# A nanobody against a bacterial UspA domain

On the target, a bacterial UspA domain-containing protein, the nanobody covered a patch of strands and the helices beside them, with a hydrophobic center and charged edges. All structures and binding outcomes here were computed, not measured.

Target: MFPCSEGGRTMYKKILFCTCLTEYCEHVFQFSLNMARENGARLWIYHGLGRLNMAQDETEEEIRKAEARVIDAYVDTMKGEGFDNYSINVSDGDVVSEIVKLARNADVDLIIMGTGTTVPMQAGEDVRVGPLGSVTMDTLLWSPCPVLVIPPALVPGLTRR

Starting nanobody: QVQLVESGGGLVQAGDSLRLSCAASGRLSSSTTVAWFRQAPGKEREFVAAINWSGGDTYYADSVRGRFTISKDNAKNTVNLRMNSLKSEDTAIYYCAASLWYFPNGYDPPEDYFYWGQGTQVTVSS

Computed backbone of the complex, before any changes:
Amino acid sequence: MFPCSEGGRTMYKKILFCTCLTEYCEHVFQFSLNMARENGARLWIYHGLGRLNMAQDETEEEIRKAEARVIDAYVDTMKGEGFDNYSINVSDGDVVSEIVKLARNADVDLIIMGTGTTVPMQAGEDVRVGPLGSVTMDTLLWSPCPVLVIPPALVPGLTRR
Amino acid sequence: QVQLVESGGGLVQAGDSLRLSCAASGRLSSSTTVAWFRQAPGKEREFVAAINWSGGDTYYADSVRGRFTISKDNAKNTVNLRMNSLKSEDTAIYYCAASLWYFPNGYDPPEDYFYWGQGTQVTVSS
């Protein structure tokens, strides 16, 4: 079934924002929040730590630290704007597998993420946008729902620095 | 994969106490929220209590606040519900449920919980 024929109703009620906790992802967050508010949608926020090579108790401490960073980055903003329809997950492990699992479990309608391609350049070079990052590329292949990628070109000043 | 198994249900008299336990057989991440729901005959499933795994924040339905206590045991990978001052209206099947999400605003409705136990019967006679 293709959604073009569903006219008159909002399709995106369960939105998953995958964040890298960078300045770039702050702009991706604002896009995600605006869309969630406009559609009356629930906003699910995920940050993946990737595979950690450390003991289990150290891994859980890293997850707690990153959870605090996600709360610090986004939750105070959402509370200040009166938006309370959100949930958060931070985990270790294969990031793409975690994104796909979370999207399936919550029956997510839309994943919003960045390109994952703004990399530090050698000193003296302009910041470049490389090819899609492996997480974004693989999420596009395995996602159970549409994926909206917010390009760096939409972020003021990022691609011209 | 998380599998949840409840235990501790039974028949008690009003005013008695009971302790329910929910054992998880899979990894619970720090973002996991575990909750108890209950369903009386002919009624919709209702929230009882929840605990966020990472911070240990707890949430209670108004009907049980002050009487029920939810807690976790990381070593045993269990969540417990101590039910004091039981009333006949507490009679229900009690379900343990888990989500992979941290809910900073409290608990969410049953459809946001993705892993469920089979339920354990609690019957409170007058």
């Amino acid at each position: 079934m293709f959604p073009c024929s569903e006219g008159g109703r909002t399709m995106y009620k369960k939105i998953l924002f995958c964040t890298c906790l960078t300045e770039y992802c702050e702009h991706v967050f604002q896009f995600s929040l605006n869309m969630a508010r406009e559609n009356g949608a629930r906003l699910w926020i995920y940050h993946g730590l990737g595979r950690l090579n450390m003991a289990q108790d150290e891994t859980e401490e890293e997850i707690r630290k990153a959870e605090a960073r996600v709360i610090d980055a986004y939750v105070d903003t959402m509370k200040g704007e009166g938006f309370d329809n959100y949930s958060i997950n931070v985990s270790d492990g294969d990031v793409v597998s975690e994104i796909v699992k979370l999207a399936r479990n919550a029956d997510v309608d839309l994943i919003i993420m960045g390109t994952g391609t703004t990399v530090p350049m050698q000193a003296g070079e302009d910041v470049r946008v490389g090819p899609l990052g492996s997480v974004t590329m693989d999420t596009l292949l395995w996602s159970p729902c549409p994926v909206l990628v917010i390009p760096p070109a939409l972020v003021p000043g990022l691609t011209r620095r | 994969q998380v599998q949840l198994v409840e235990s501790g249900g039974g028949l008690v008299q009003a005013g008695d106490s009971l302790r329910l336990s929910c054992a998880a057989s899979g990894r619970l991440s720090s973002s996991t929220t575990v909750a108890w729901f209950r369903q009386a005959p002919g009624k919709e499933r209702e929230f009882v209590a929840a605990i966020n795994w990472s911070g240990g924040d707890t949430y209670y339905a108004d009907s049980v606040r002050g009487r029920f206590t939810i807690s976790k045991d990381n070593a045993k990978n269990t969540v417990n519900l101590r039910m004091n001052s039981l009333k006949s209206e507490d009679t229900a099947i009690y379900y343990c449920a888990a989500s992979l999400w941290y809910f900073p605003n409290g608990y969410d409705p049953p459809e946001d919980y993705f892993y469920w136990g089979q339920g354990t019967q609690v019957t409170v006679s007058s």

Numbering is sequential along each chain rather than by an antibody scheme. Mutations were always in the nanobody, and each variant was built on the baseline, the best design so far.

## 1. Positions 103 and 105

Leucine went in place of Phe103, which lay against target Ser87, and serine in place of Asn105, which hydrogen-bonded to target Tyr86. This variant was a weaker predicted binder than the baseline. It had no reliable pose, leaving the cause unclear.

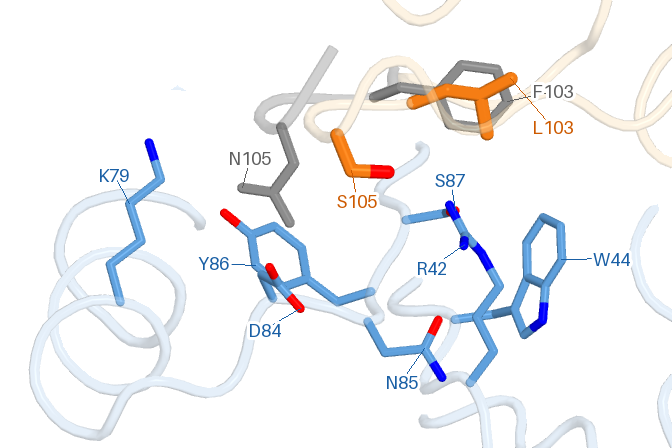
Leucine at 103 and serine at 105 near target Tyr86 and Ser87, with old side chains gray, new ones orange and target residues blue. In every panel, a dashed line is a polar contact in that particular model; only those that persist from model to model count as bonds in the text.

## 2. Positions 101 and 114

Valine went in place of Trp101, which nestled among target Leu16, Trp44, Ser87, Ile88, Asn89, Leu102 and Ala106, and isoleucine in place of Phe114, which touched target Asn105 and Ala106. Predicted affinity decreased. No dependable pose emerged; perhaps smaller, branched side chains could not cover the hydrophobic center.

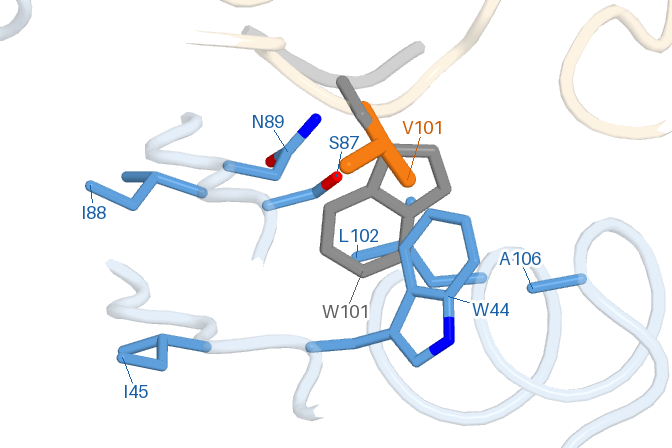
Valine at 101, laid onto the earlier pose, near target Trp44, Ile88 and Leu102.

## 3. Positions 52 and 105

Leucine went in place of Asn52, which had no stable contact, and serine in place of Asn105, the partner of target Tyr86. The computed verdict was impaired binding. The pose was uncertain, and neither mutation could be singled out.

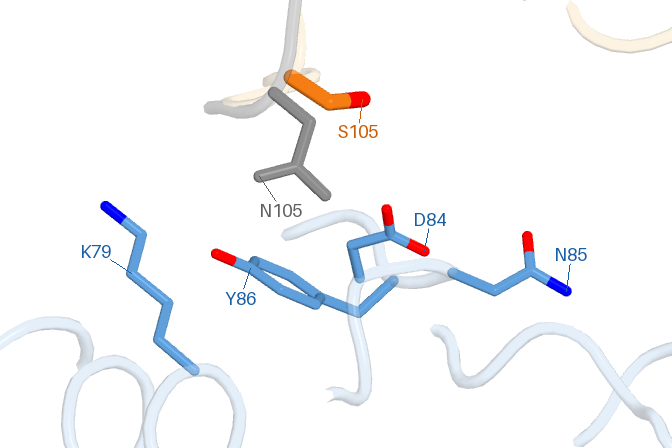
Serine at 105 near target Asp84 and Tyr86.

## 4. Positions 52 and 112

Arginine went in place of the noncontacting Asn52, and asparagine in place of Asp112, which formed a salt bridge with target Arg42. The pair was predicted to be favorable and entered the baseline.

Arg52 formed a salt bridge with target Glu67, which lost its hydrogen bond from nanobody Ser54. Nanobody Asn112 and Phe114 now rested on target Trp44. Charge pairing and added packing could each have helped.

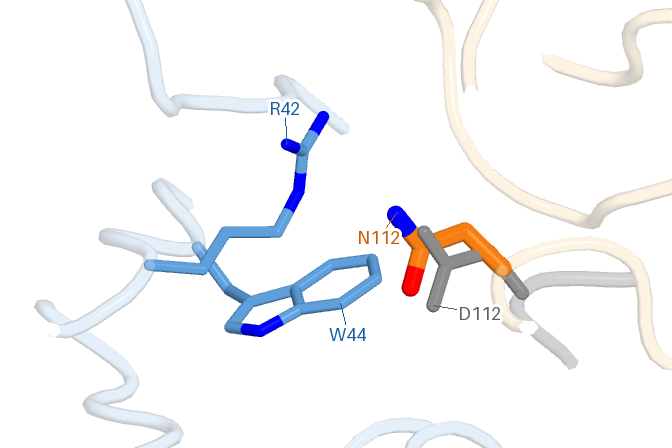
Asparagine at 112 near target Arg42 and Trp44.

## 5. Position 100

Aspartate went in place of Leu100, which touched target Leu102 and Asn105 and hydrogen-bonded through its backbone to target Asn89. Modelled affinity was higher, so Asp100 was kept.

Only the Asn105 contact disappeared. A negative charge may have suited nearby target Lys101, although no salt bridge appeared.

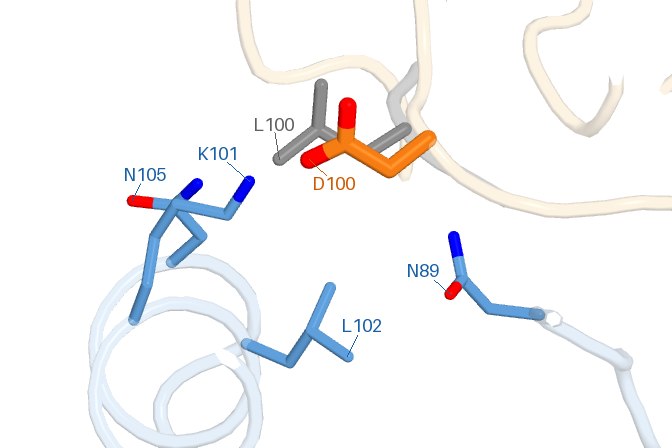
Aspartate at 100 near target Asn89, Lys101 and Leu102.

## 6. Positions 100 and 103

Proline went in place of Asp100, which contacted target Asn89 and Leu102, and leucine in place of Phe103, beside target Ser87. The prediction was for weakened binding.

Pro100 retained those contacts, while Leu103 only grazed target Arg42 and Ser87. Nanobody Arg52 lost its bridge to target Glu67, and nanobody Ser30 left target Ile63. Proline's rigidity might have shifted the binder, but it was not tested alone.

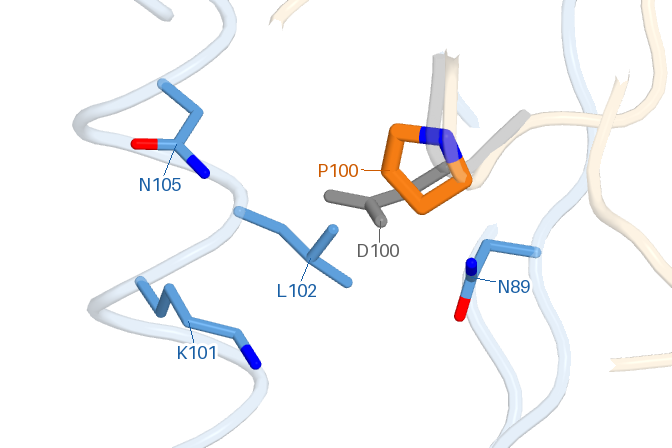
Proline at 100 near target Asn89 and Leu102.

## 7. Position 105

Serine went in place of Asn105, which by now had no lasting contact. The variant was a roughly equivalent predicted binder and was not kept. Serine found no partner either, probably explaining the indifference.

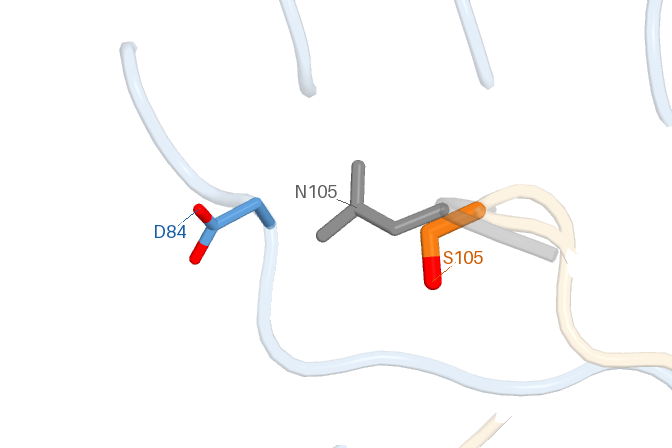
Serine at 105 near target Asp84.

## 8. Positions 57 and 109

Threonine went in place of Asp57 and alanine in place of Pro109; neither original consistently touched the target. Predicted affinity increased, and both were carried forward.

Neither new residue made steady contact, but nanobody Trp101, Phe103 and Asn105 gained contacts with target Ile45, Trp44 and Arg42, respectively. Nanobody Ser30, Asp108 and Asn112 lost theirs with target Ile63, Arg42 and Trp44. The effect seemed indirect, perhaps a resettling of the CDR3 loop.

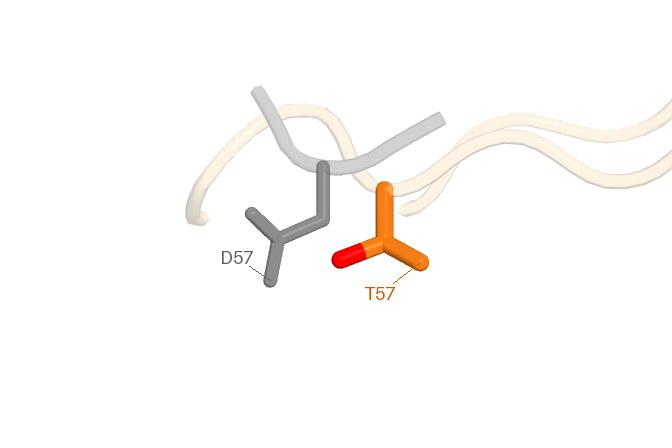
Threonine at 57, with no target residue close enough to draw.

## 9. Positions 52 and 100

Asparagine went in place of Arg52, paired with target Glu67, and leucine in place of Asp100, which contacted target Asn89 and Leu102. The computed verdict was a large impairment.

Leu100 preserved those contacts, but the salt bridge vanished, while nanobody Ser31 gained a hydrogen bond to Glu67. Both charges may have mattered, since aspartate alone had already outperformed leucine.

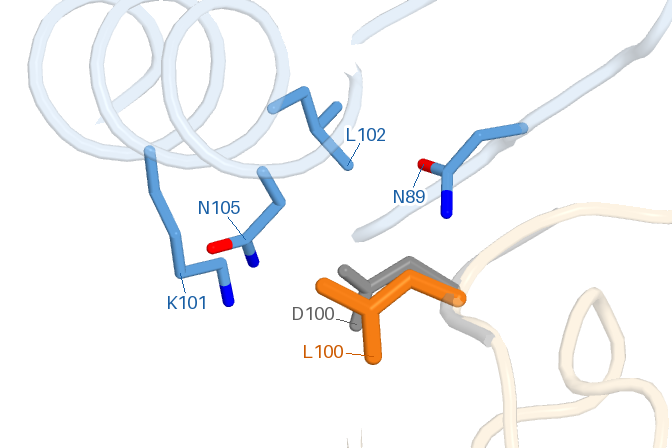
Leucine at 100 near target Asn89, Lys101 and Leu102.

## 10. Position 105

Serine went in place of Asn105, which now hydrogen-bonded to target Arg42 and Asp84 and also leaned on the latter. The predicted effect was negligible, and the baseline stood.

Serine kept the backbone bond to Arg42 and the bond to Asp84's backbone, suggesting that asparagine's other contacts added little.

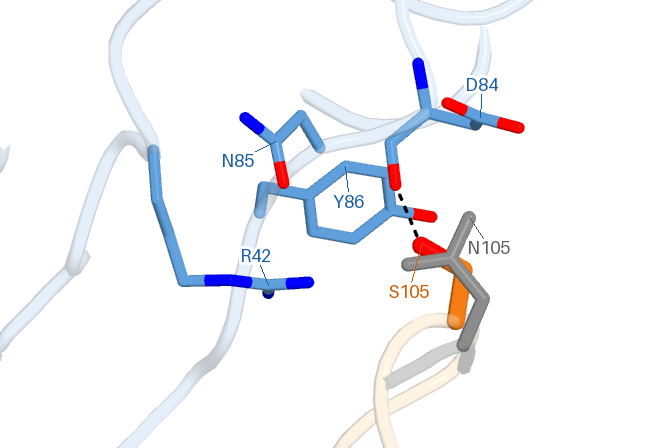
Serine at 105 near target Arg42 and Asp84.

## 11. Position 103

Leucine went in place of Phe103, which lay against target Trp44 and Ser87. Modelled affinity was higher, and Leu103 joined the baseline.

Leucine merely brushed target Arg42 and Ser87, while nanobody Ser31 gained a hydrogen bond to target Glu67. Less bulk may have let the binder seat better, though local contacts did not explain the gain.

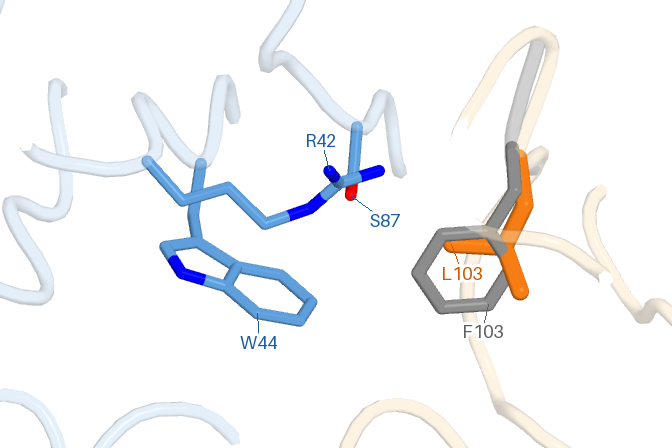
Leucine at 103 near target Arg42, Trp44 and Ser87.

## 12. Positions 101, 106 and 114

Glutamate went in place of Trp101, aspartate in place of Gly106, and glutamine in place of Phe114. The aromatics had covered the center around target Trp44, while the glycine skimmed target Arg42. The prediction was for greatly weakened binding.

No trustworthy pose remained. Burying charged or polar groups against hydrophobic residues would likely be costly, though the mutations were not separated.

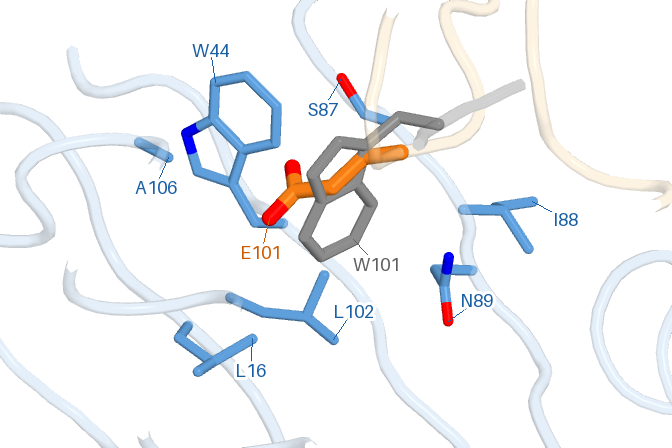
Glutamate at 101, laid onto the earlier pose, near target Leu16, Trp44 and Leu102.

## 13. Positions 29 and 114

Lysine went in place of Ser29, which scarcely reached target Glu60, and histidine in place of Phe114, which rested on target Trp44, Asn105 and Ala106. The variant was a much weaker predicted binder.

The pose changed, with Lys29 bridging to target Asp92 and His114 against target Lys101. The new salt bridge apparently could not make up for the disturbed packing.

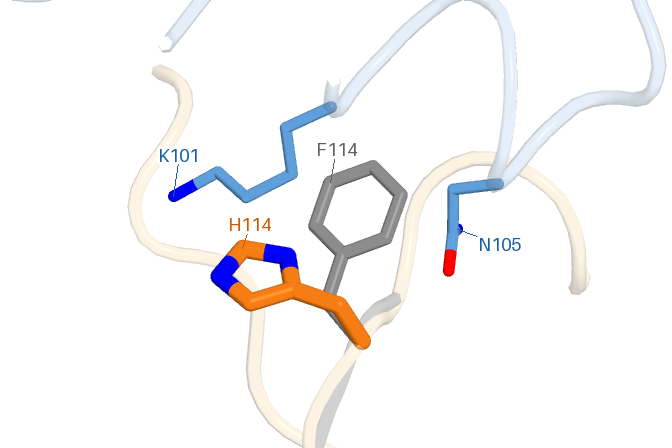
Histidine at 114 near target Lys101 and Asn105, with the old binder laid onto the new pose.

## 14. Positions 32, 55 and 105

Tyrosine went in place of Thr32, aspartate in place of Gly55, and serine in place of Asn105. Only the asparagine had steady contacts, with target Arg42 and Asp84. Predicted affinity increased, and all three were retained.

Ser105 hydrogen-bonded to both residues, and nanobody Ser29 gained a hydrogen bond to target Glu60. Tyr32 and Asp55 had no stable partners, but since serine alone had been neutral, they may have helped indirectly.

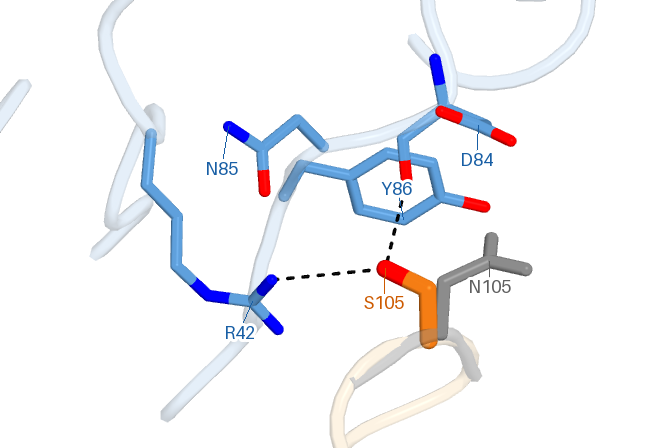
Serine at 105 near target Arg42 and Asp84.

## 15. Position 115

Phenylalanine went in place of Tyr115, which hydrogen-bonded to target Asn105. The computed verdict was essentially no change, so tyrosine stayed.

Lacking the hydroxyl, Phe115 hardly met that asparagine. Nanobody Asp100 hydrogen-bonded to it instead and nanobody Trp101 reached target Leu16, possibly compensating.

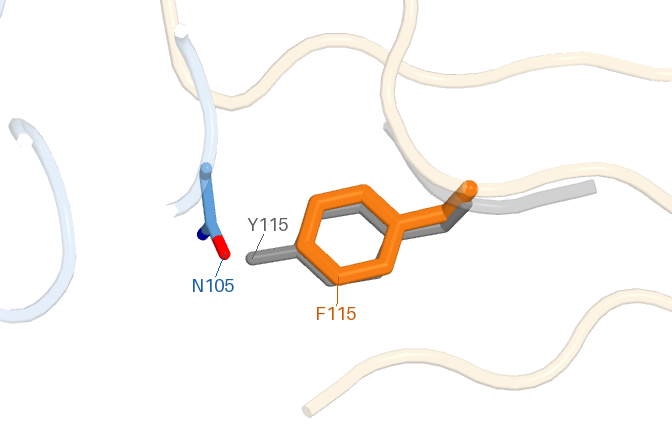
Phenylalanine at 115 near target Asn105.

## What the target wants

Variant 14 was the best design, with a confidently modelled interface and far stronger predicted binding than the start.

Final nanobody: QVQLVESGGGLVQAGDSLRLSCAASGRLSSSYTVAWFRQAPGKEREFVAAIRWSDGTTYYADSVRGRFTISKDNAKNTVNLRMNSLKSEDTAIYYCAASDWYLPSGYDAPENYFYWGQGTQVTVSS

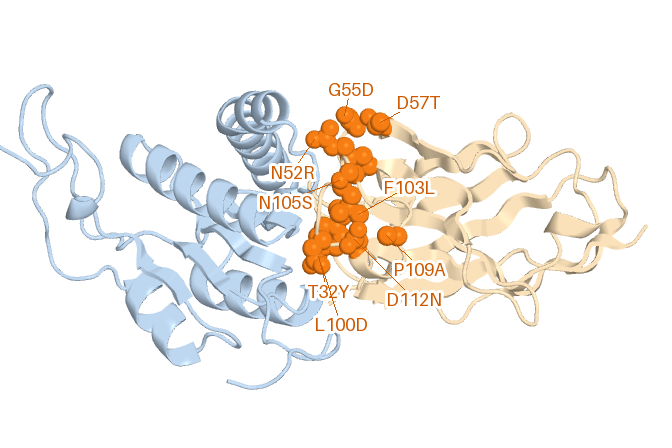
The final complex, target pale blue and nanobody pale orange, with side chains that differ from the start as orange spheres.

The predictions favored an aromatic core: nanobody Trp101 against target Trp44, Ile45, Ile88 and Leu102, and nanobody Phe114 against target Trp44, Asn105 and Ala106. Beside these, nanobody Asp100 and Tyr102 made backbone hydrogen bonds to target Asn89 and Ile88.

At the acidic edge, they favored positive or hydrogen-bonding side chains: nanobody Arg52 and Ser31 facing target Glu67, and nanobody Arg27 pairing with target Glu60 and Asp92. In the nanobody, aspartate was preferred to leucine at 100 and, in the later baseline, leucine to phenylalanine at 103. Position 105 tolerated asparagine or serine, and 115 tyrosine or phenylalanine.

They argued against smaller or more polar residues at nanobody positions 101 and 114, and against giving up Arg52 or Asp100, although those losses were all tested in combinations.